The starting design was a nanobody (VHH) modelled against KWG Leptospira from Roseburia faecis, with CDR2 resting on an aromatic patch and CDR3 stretched across a more charged surface.

Target sequence: MVIKAKYDDAYSFSDGLAKVRHGNKVQYINQAGKVKISKKIKNDDSDYMDFSEGLASFYQKNKFGYIDKKGKTAFILNASVTYADDFYEGMSIVYDKKGKIGYINNKGKIVIQPKYTDASIFQEGLAYVKVKNKYGFINKKGKTVVKPVYDRVSMFCNGLAYVEKNGKAFYIDKTGKKAIVLP

Starting nanobody: QVQLQESGGGLVQAGGSLRLSCAASGNLGGVILMGWYRQAPGKERELVAGIFILGATQYADSVKGRFTISRDNAKNTVYLQMNSLKPEDTAVYYCAVRGRAGYVDDSDHYYWGQGTQVTVSS

The two are predicted to dock like this:
């Protein structure tokens, strides 16, 4: 079925629902075009994000929270969180008031305390993090897997990550050992 | 990509004020944060102030109560109002935007302005 252009804004489907905007409402529709969740936006500083892994973040009254796919509040985060992103591999990036990055689980609990100046989502069980102007990698428990010695990195894909150190580029495996040396 | 156009820097006496502006254009669909960083000679670049797409703000401790970040969504422009300036605020100030963490798989995912000098004389 083709969804008619009756909405002010329409977004791609994510996790089986698409966010649409209609007047002062944010709604989530299924692929048949039926409204499954409808939320009023009463404050200028409130909005709702796309669903990822069964949850969608929202910002209201100076706090981030998440709703479930029934539109019910799953949890509210502490006001110290200034941004909360989508979930990837059961983890979401959060920022604190000092701009440090940490991670929450899908129950809203901080698993990795905000302390990094830069970080990625989790992919293939690892995320890159920046410590003292260098990049390394952590696992989902926040343990260092690759020490922060790199100037530039990619996320892991197919078991490999691109890294740069002192002008030299190569690939490492998920244990941090060189796998492919570039010319 | 994203283009950033900064203005408003200069020389000011201690206790004075300046207002920086940064107009963003280009593909803004993945941007989650706009803000200002600064770098003094011999120091690392540090966050000064930021504003997230949903409106939450953050400030460095050294500027709280003196600096205010604001946004004009219609113009895709952020402003940094800097009051009660001190000599230690002297730095190059960079406008920056950051994309969502999963938007770019490479750690080089910030877009930076060219920087504008702020000099606070005693």
């Amino acid at each position: 079925m083709v969804i008619k252009a009756k909405y002010d804004d329409a977004y791609s489907f994510s996790d089986g629902l698409a966010k649409v905007r209609h007047g002062n409402k944010v709604q989530y529709i299924n692929q048949a075009g039926k409204v499954k969740i409808s939320k009023k936006i009463k404050n200028d500083d409130s909005d709702y994000m796309d669903f990822s892994e069964g949850l969608a973040s929202f910002y209201q009254k100076n706090k981030f929270g998440y709703i479930d796919k029934k539109g019910k509040t799953a949890f509210i985060l502490n006001a110290s969180v200034t941004y909360a992103d989508d979930f990837y591999e059961g983890m979401s990036i959060v920022y604190d008031k000092k701009g440090k990055i940490g991670y929450i689980n899908n129950k809203g609990k901080i698993v990795i305390q905000p302390k990094y100046t830069d970080a990625s989502i989790f992919q293939e069980g690892l995320a890159y993090v920046k410590v003292k102007n260098k990049y390394g990698f952590i696992n989902k428990k926040g343990k260092t897997v690759v020490k922060p010695v790199y100037d530039r990195v990619s996320m892991f894909c197919n078991g490999l990550a691109y890294v740069e150190k002192n002008g030299k580029a190569f690939y490492i495996d998920k244990t941090g050992k060189k796998a492919i040396v570039l010319p | 990509q994203v283009q950033l156009q900064e203005s408003g820097g200069g020389l000011v006496q201690a206790g004075g004020s300046l207002r920086l502006s940064c107009a963003a254009s280009g593909n803004l669909g993945g941007v989650i944060l706009m803000g200002w960083y600064r770098q003094a000679p011999g120091k690392e670049r540090e966050l000064v102030a930021g504003i997230f797409i949903l409106g939450a703000t953050q400030y460095a401790d050294s500027v709280k109560g003196r600096f205010t970040i604001s946004r004009d969504n219609a113009k895709n422009t952020v402003y940094l109002q800097m009051n009660s300036l001190k000599p230690e605020d002297t730095a190059v100030y960079y406008c920056a935007v950051r994309g969502r963490a999963g938007y770019v798989d490479d750690s080089d995912h910030y877009y930076w302005g060219q920087g504008t000098q702020v000099t606070v004389s005693s």

Residues are numbered sequentially along each chain, not by an antibody scheme. In CDR2, Phe52, Leu54 and Ala56 together covered target Tyr59, Phe64, Tyr83 and Tyr95. In CDR3, Arg98 paired with target Asp118 and Arg100 with target Asp85 and Asp86, while Ser107 hydrogen-bonded to a target strand at Val153. All structures and outcomes here were computed, and none was checked by experiment.

With A56S+G102A, the modelled interface improved greatly. Ser56 stayed against target Tyr59 and Phe64 and added a hydrogen bond to the backbone of target Thr82, while Ala102 in CDR3 reached target Tyr88. Either small addition could have helped, and this mutant became the current lead.

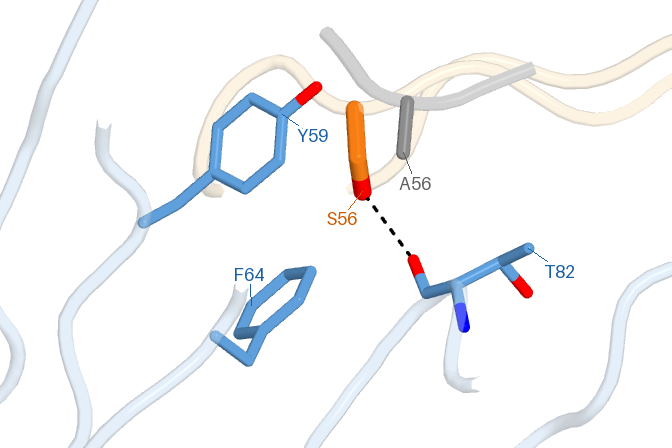
A56S beside target Tyr59, Phe64 and Thr82, with the old side chain gray, the new one orange and target residues blue. Throughout, dashed lines are the polar contacts of just the one model drawn; some don't hold up in repeat predictions, and the text doesn't count them.

R100I+A101L had a negative predicted effect. Leu101 touched target Ser120 as alanine had, but Ile100 gave up the salt bridges to target Asp85 and Asp86 and found no lasting replacement. Leaving that acidic pair without a partner was the likelier cost.

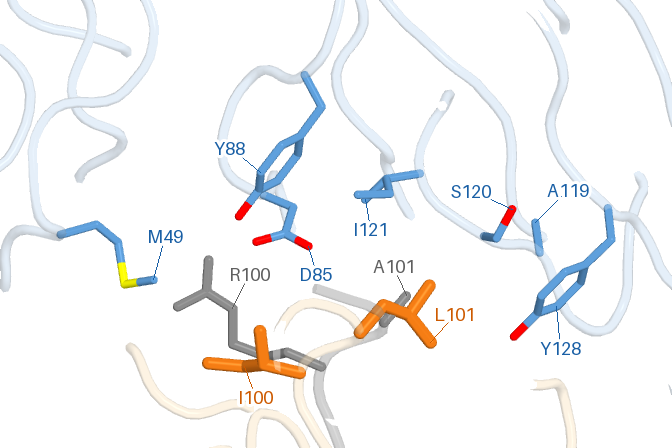
R100I+A101L near target Asp85, Tyr88 and Ser120.

A101G+Y110F left the modelled interface about as good as before. Gly101 lost the packing on target Ser120, and Phe110 lost a faint contact with target Asp118. Neither interaction appeared essential, and the current lead was kept.

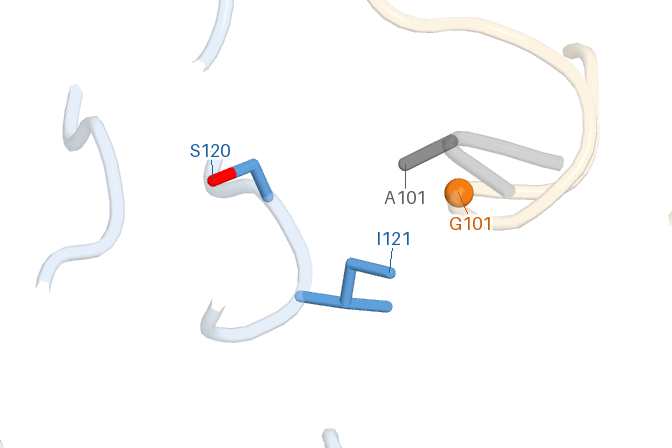
A101G next to target Ser120 and Ile121.

The F52H+D105G mutant was much less likely to bind, by the model. His52 stayed on target Tyr83 but left Tyr95, reaching target Phe64 and the Ala84 backbone instead. Gly105 preserved the backbone hydrogen bond to target Met155. A more polar ring in the aromatic patch, a floppier CDR3, or both may have been responsible.

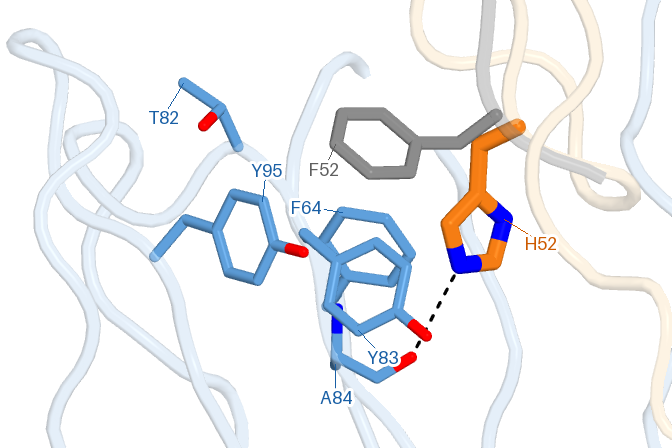
F52H among target Phe64, Tyr83, Ala84 and Tyr95.

For D105H+D106M, the predicted effect was neutral. His105 kept the backbone bond to target Met155, while Met106 traded a salt bridge with target Arg152 for packing on Arg152, Val153 and Tyr162. The new packing may have offset the lost charge pair, but neither mutation was carried forward.

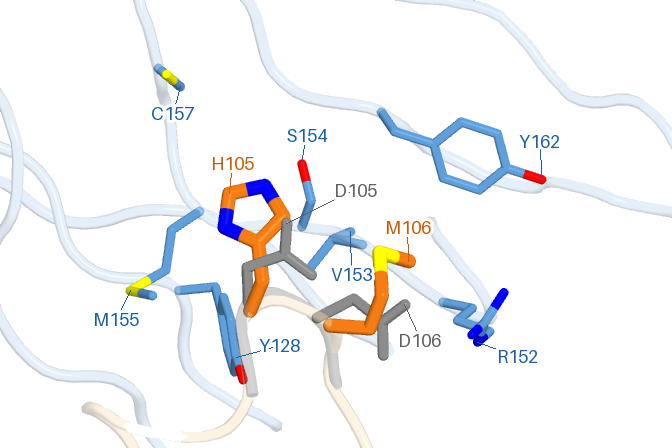
D105H+D106M by target Arg152, Ser154, Met155 and Tyr162.

S56A+D106H made the modelled interface deteriorate sharply. Ala56 lost the hydrogen bond to target Thr82, and His106 replaced the salt bridge to target Arg152 with packing. Because methionine had made a similar trade without net harm, suspicion fell on the missing serine hydroxyl, although histidine could have carried its own cost.

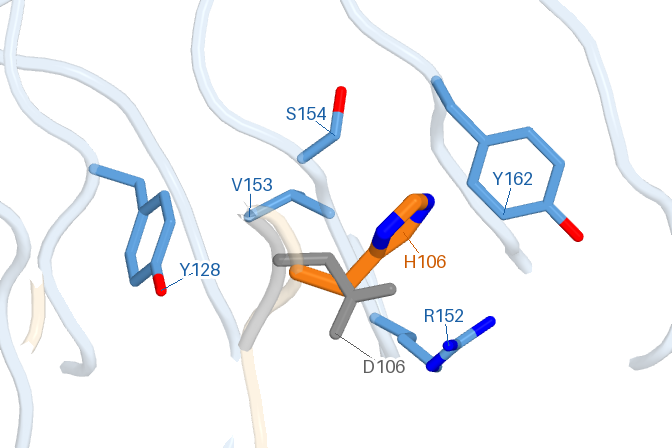
D106H near target Arg152, Ser154 and Tyr162.

I32L+H109R was more likely to bind, by the model, and became the current lead. Leu32 in CDR1 lay against target Tyr83 just as isoleucine had. Arg109 turned a hydrogen bond with target Asp118 into a salt bridge and still bonded to target Tyr128. A full positive charge beside that acid plausibly helped, though the two mutations were not separated.

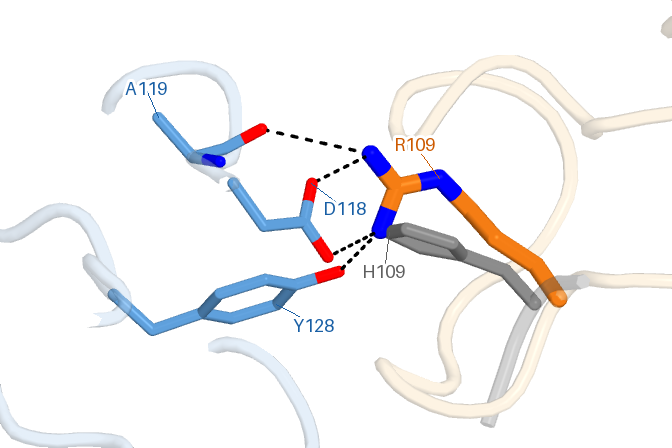
H109R beside target Asp118, Ala119 and Tyr128.

The predicted effect of T57P+R100E was negative. Pro57 in CDR2 made no stable contact, Glu100 lost the salt bridges to target Asp85 and Asp86, and the nanobody shifted on the target. Glutamate would be expected to repel those acids, and proline may also have strained its loop.

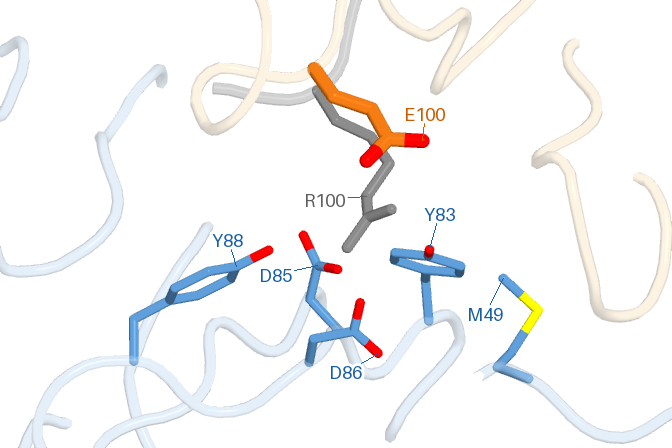
R100E with target Asp85, Asp86 and Tyr88.

Q58L+D106F was about as likely to bind as the current lead, by the model, and was not adopted. Leu58 in CDR2 exchanged hydrogen bonds for packing along target Lys97, Lys98 and Gly99. Phe106 lost its predecessor's salt bridge but lay against target Arg152, Ser154 and Tyr162. Both sites seemed able to accept nonpolar contacts in place of polar ones.

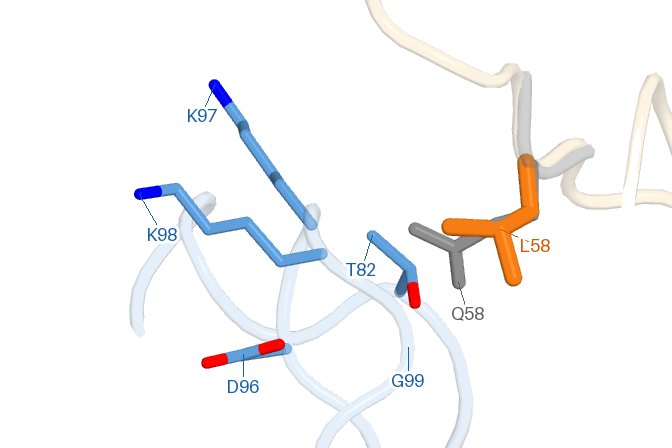
Q58L alongside target Thr82, Lys97, Lys98 and Gly99.

After S56G+A102M, the modelled interface deteriorated badly. Gly56 lost the hydrogen bond to target Thr82 and only grazed target Tyr59 and Phe64. Met102 no longer rested on target Tyr88 and Ile121. One side chain was probably too small for its site, and the other too large.

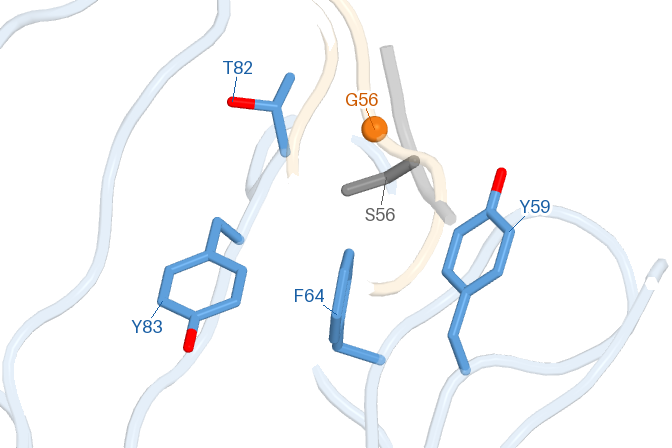
S56G near target Tyr59, Phe64 and Thr82.

G55A+S107D had a strongly negative predicted effect. Ala55 in CDR2 still only brushed the target. Asp107 gained a salt bridge to target Arg152 but surrendered the hydrogen bonds to target Val153 and the packing on target Tyr128 and Tyr135. A new charge pair was apparently a poor substitute for serine's close fit against the strand.

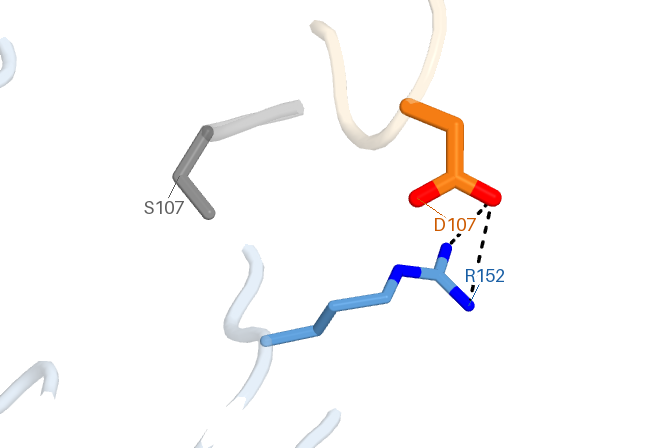
S107D beside target Arg152, with the old binder laid onto the new pose.

By the model, F52Y+L54V was far less likely to bind. Tyr52 retained the contacts with target Tyr83 and Tyr95. The shorter Val54 picked up target Tyr83 but lost Tyr48, Met49, Ser57 and Phe58. This suggested that leucine's reach mattered, although a penalty from the tyrosine hydroxyl could not be excluded.

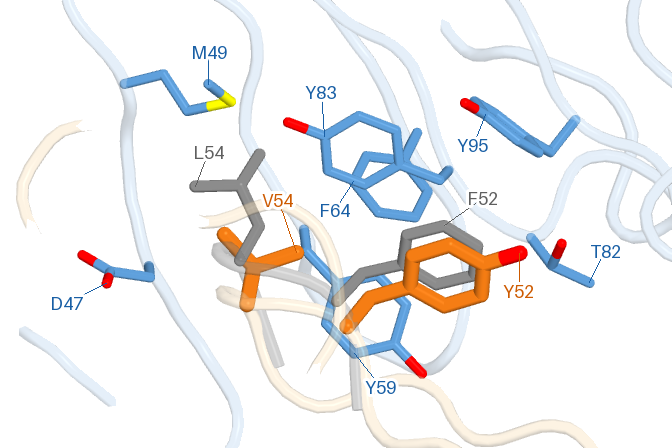
F52Y+L54V among target Met49, Phe64, Tyr83 and Tyr95.

The modelled interface deteriorated with D105E+R109Y. Glu105 still hydrogen-bonded to target Met155, now backbone to backbone. Tyr109 offered target Asp118 only a hydrogen bond and lost the link to target Tyr128, consistent with that site preferring a positive charge.

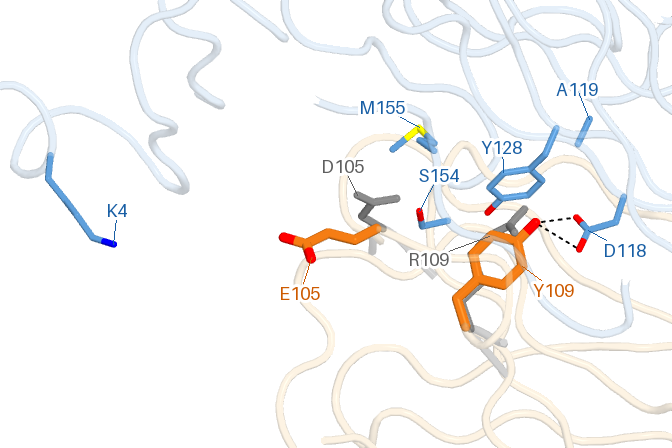
D105E+R109Y near target Asp118, Tyr128 and Met155.

For S56P+D105E, the predicted effect was large and negative. Glu105 remained on target Met155, but Pro56 lost target Phe64 and the hydrogen bond to Thr82, and nearby binder Gln58 lost its hydrogen bonds too. Proline lacks a hydrogen-bond donor and restricts the backbone, so it may have disturbed this whole stretch of CDR2.

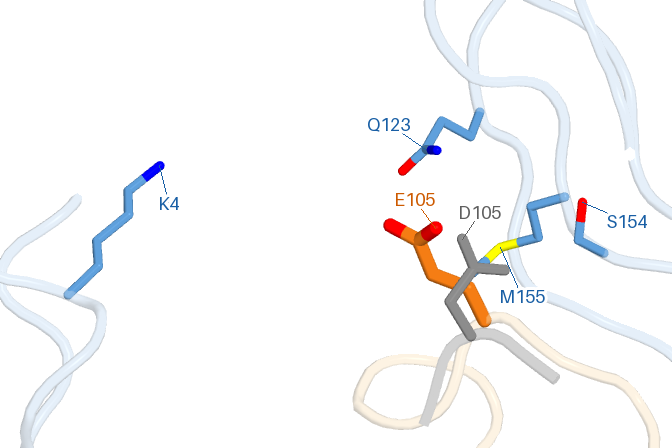
D105E by target Lys4, Ser154 and Met155.

L54V+Q58Y made the nanobody less likely to bind, by the model. Val54 kept only target Phe64 among leucine's partners, meeting target Ser46 and Tyr59 instead as the pose moved. Tyr58 swapped hydrogen bonds for packing around target Tyr95 and Lys97. The shortened side chain at binder position 54 was again a plausible cause.

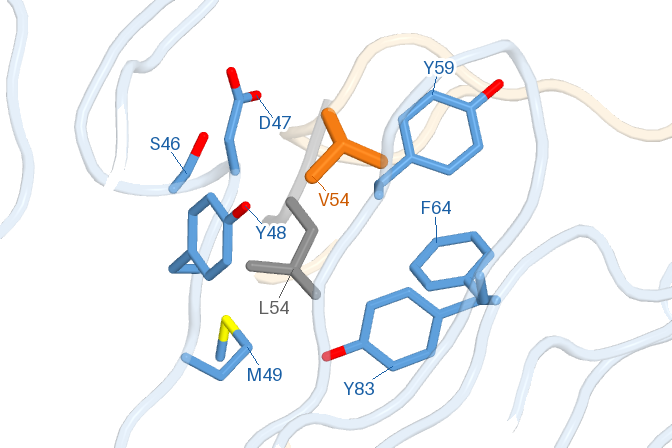
L54V with target Ser46, Met49, Tyr59 and Phe64.

With L54V+S107Q, the modelled interface deteriorated severely. Val54 touched only target Phe64 and Tyr83. Gln107 stayed against target Tyr128 and Tyr135 but lost the backbone-to-backbone bond with target Val153. The two loops may each have lost some of their grip.

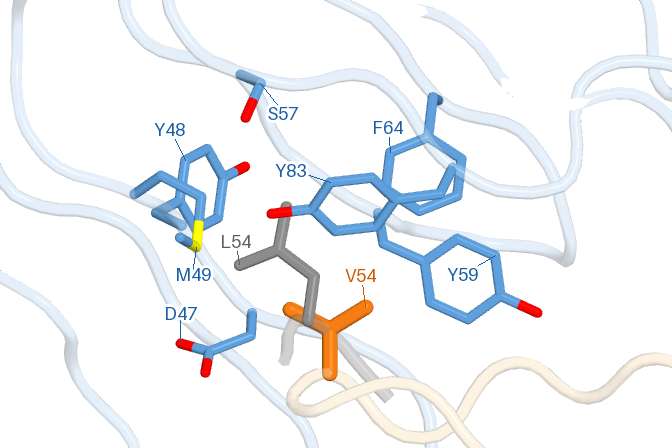
L54V near target Tyr48, Met49, Phe64 and Tyr83.

R100H+S107Q carried a negative predicted effect. His100 hydrogen-bonded to target Asp85 but formed neither of arginine's salt bridges, as might be expected of a shorter, mostly neutral residue. Gln107 again lacked the backbone pairing with target Val153, so either mutation could have contributed.

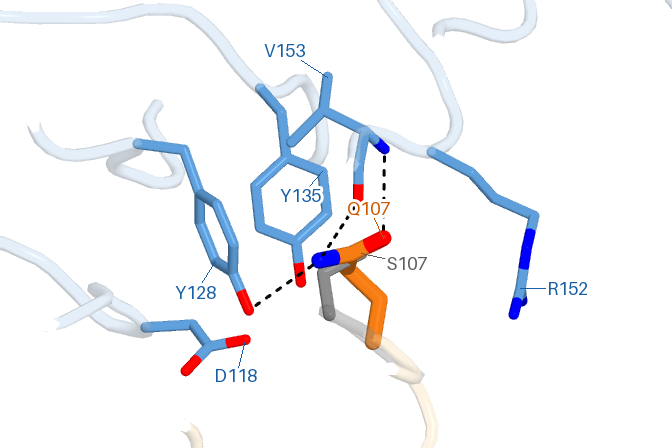
S107Q beside target Tyr128, Tyr135 and Val153.

The R100F+D108E mutant was much less likely to bind, according to the model. Phe100 leaned on target Met49 instead of pairing with Asp85 and Asp86. Glu108 added a salt bridge to target Arg152, which apparently could not compensate.

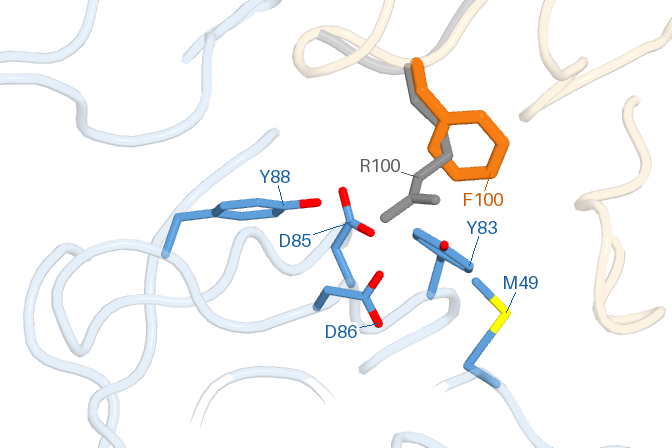
R100F near target Met49, Asp85 and Asp86.

The best design overall was therefore A56S+G102A+I32L+H109R, whose interface was confidently predicted and, in the model, greatly improved over the start.

Final nanobody: QVQLQESGGGLVQAGGSLRLSCAASGNLGGVLLMGWYRQAPGKERELVAGIFILGSTQYADSVKGRFTISRDNAKNTVYLQMNSLKPEDTAVYYCAVRGRAAYVDDSDRYYWGQGTQVTVSS

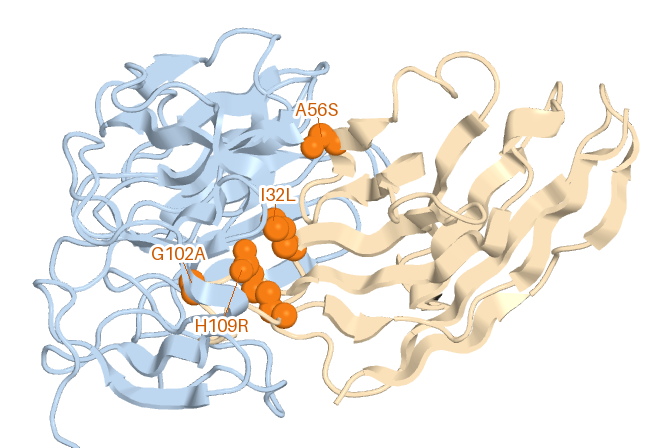
The final complex, with the target pale blue, the binder pale orange and side chains that differ from the start as orange spheres.

On the target's aromatic patch, the predictions favored a closely fitted CDR2: a nonpolar ring at binder position 52, leucine's reach at 54, and a small hydrogen-bond donor, serine, at 56. In CDR3, they favored arginine at 100 for target Asp85 and Asp86, and at 109, alongside the unmutated Arg98, for target Asp118. Small residues suited binder positions 102 and 107, with alanine against target Tyr88 and serine against the Val153 strand. Binder positions 58, 101, 105, 106 and 110 tolerated some substitutions.

Because mutations came in pairs, these assignments remain inferences. The predictions argued most consistently against removing the binder's positive charge at 100, shortening Leu54, or replacing Ser56 or Ser107, even when the mutant gained contacts elsewhere.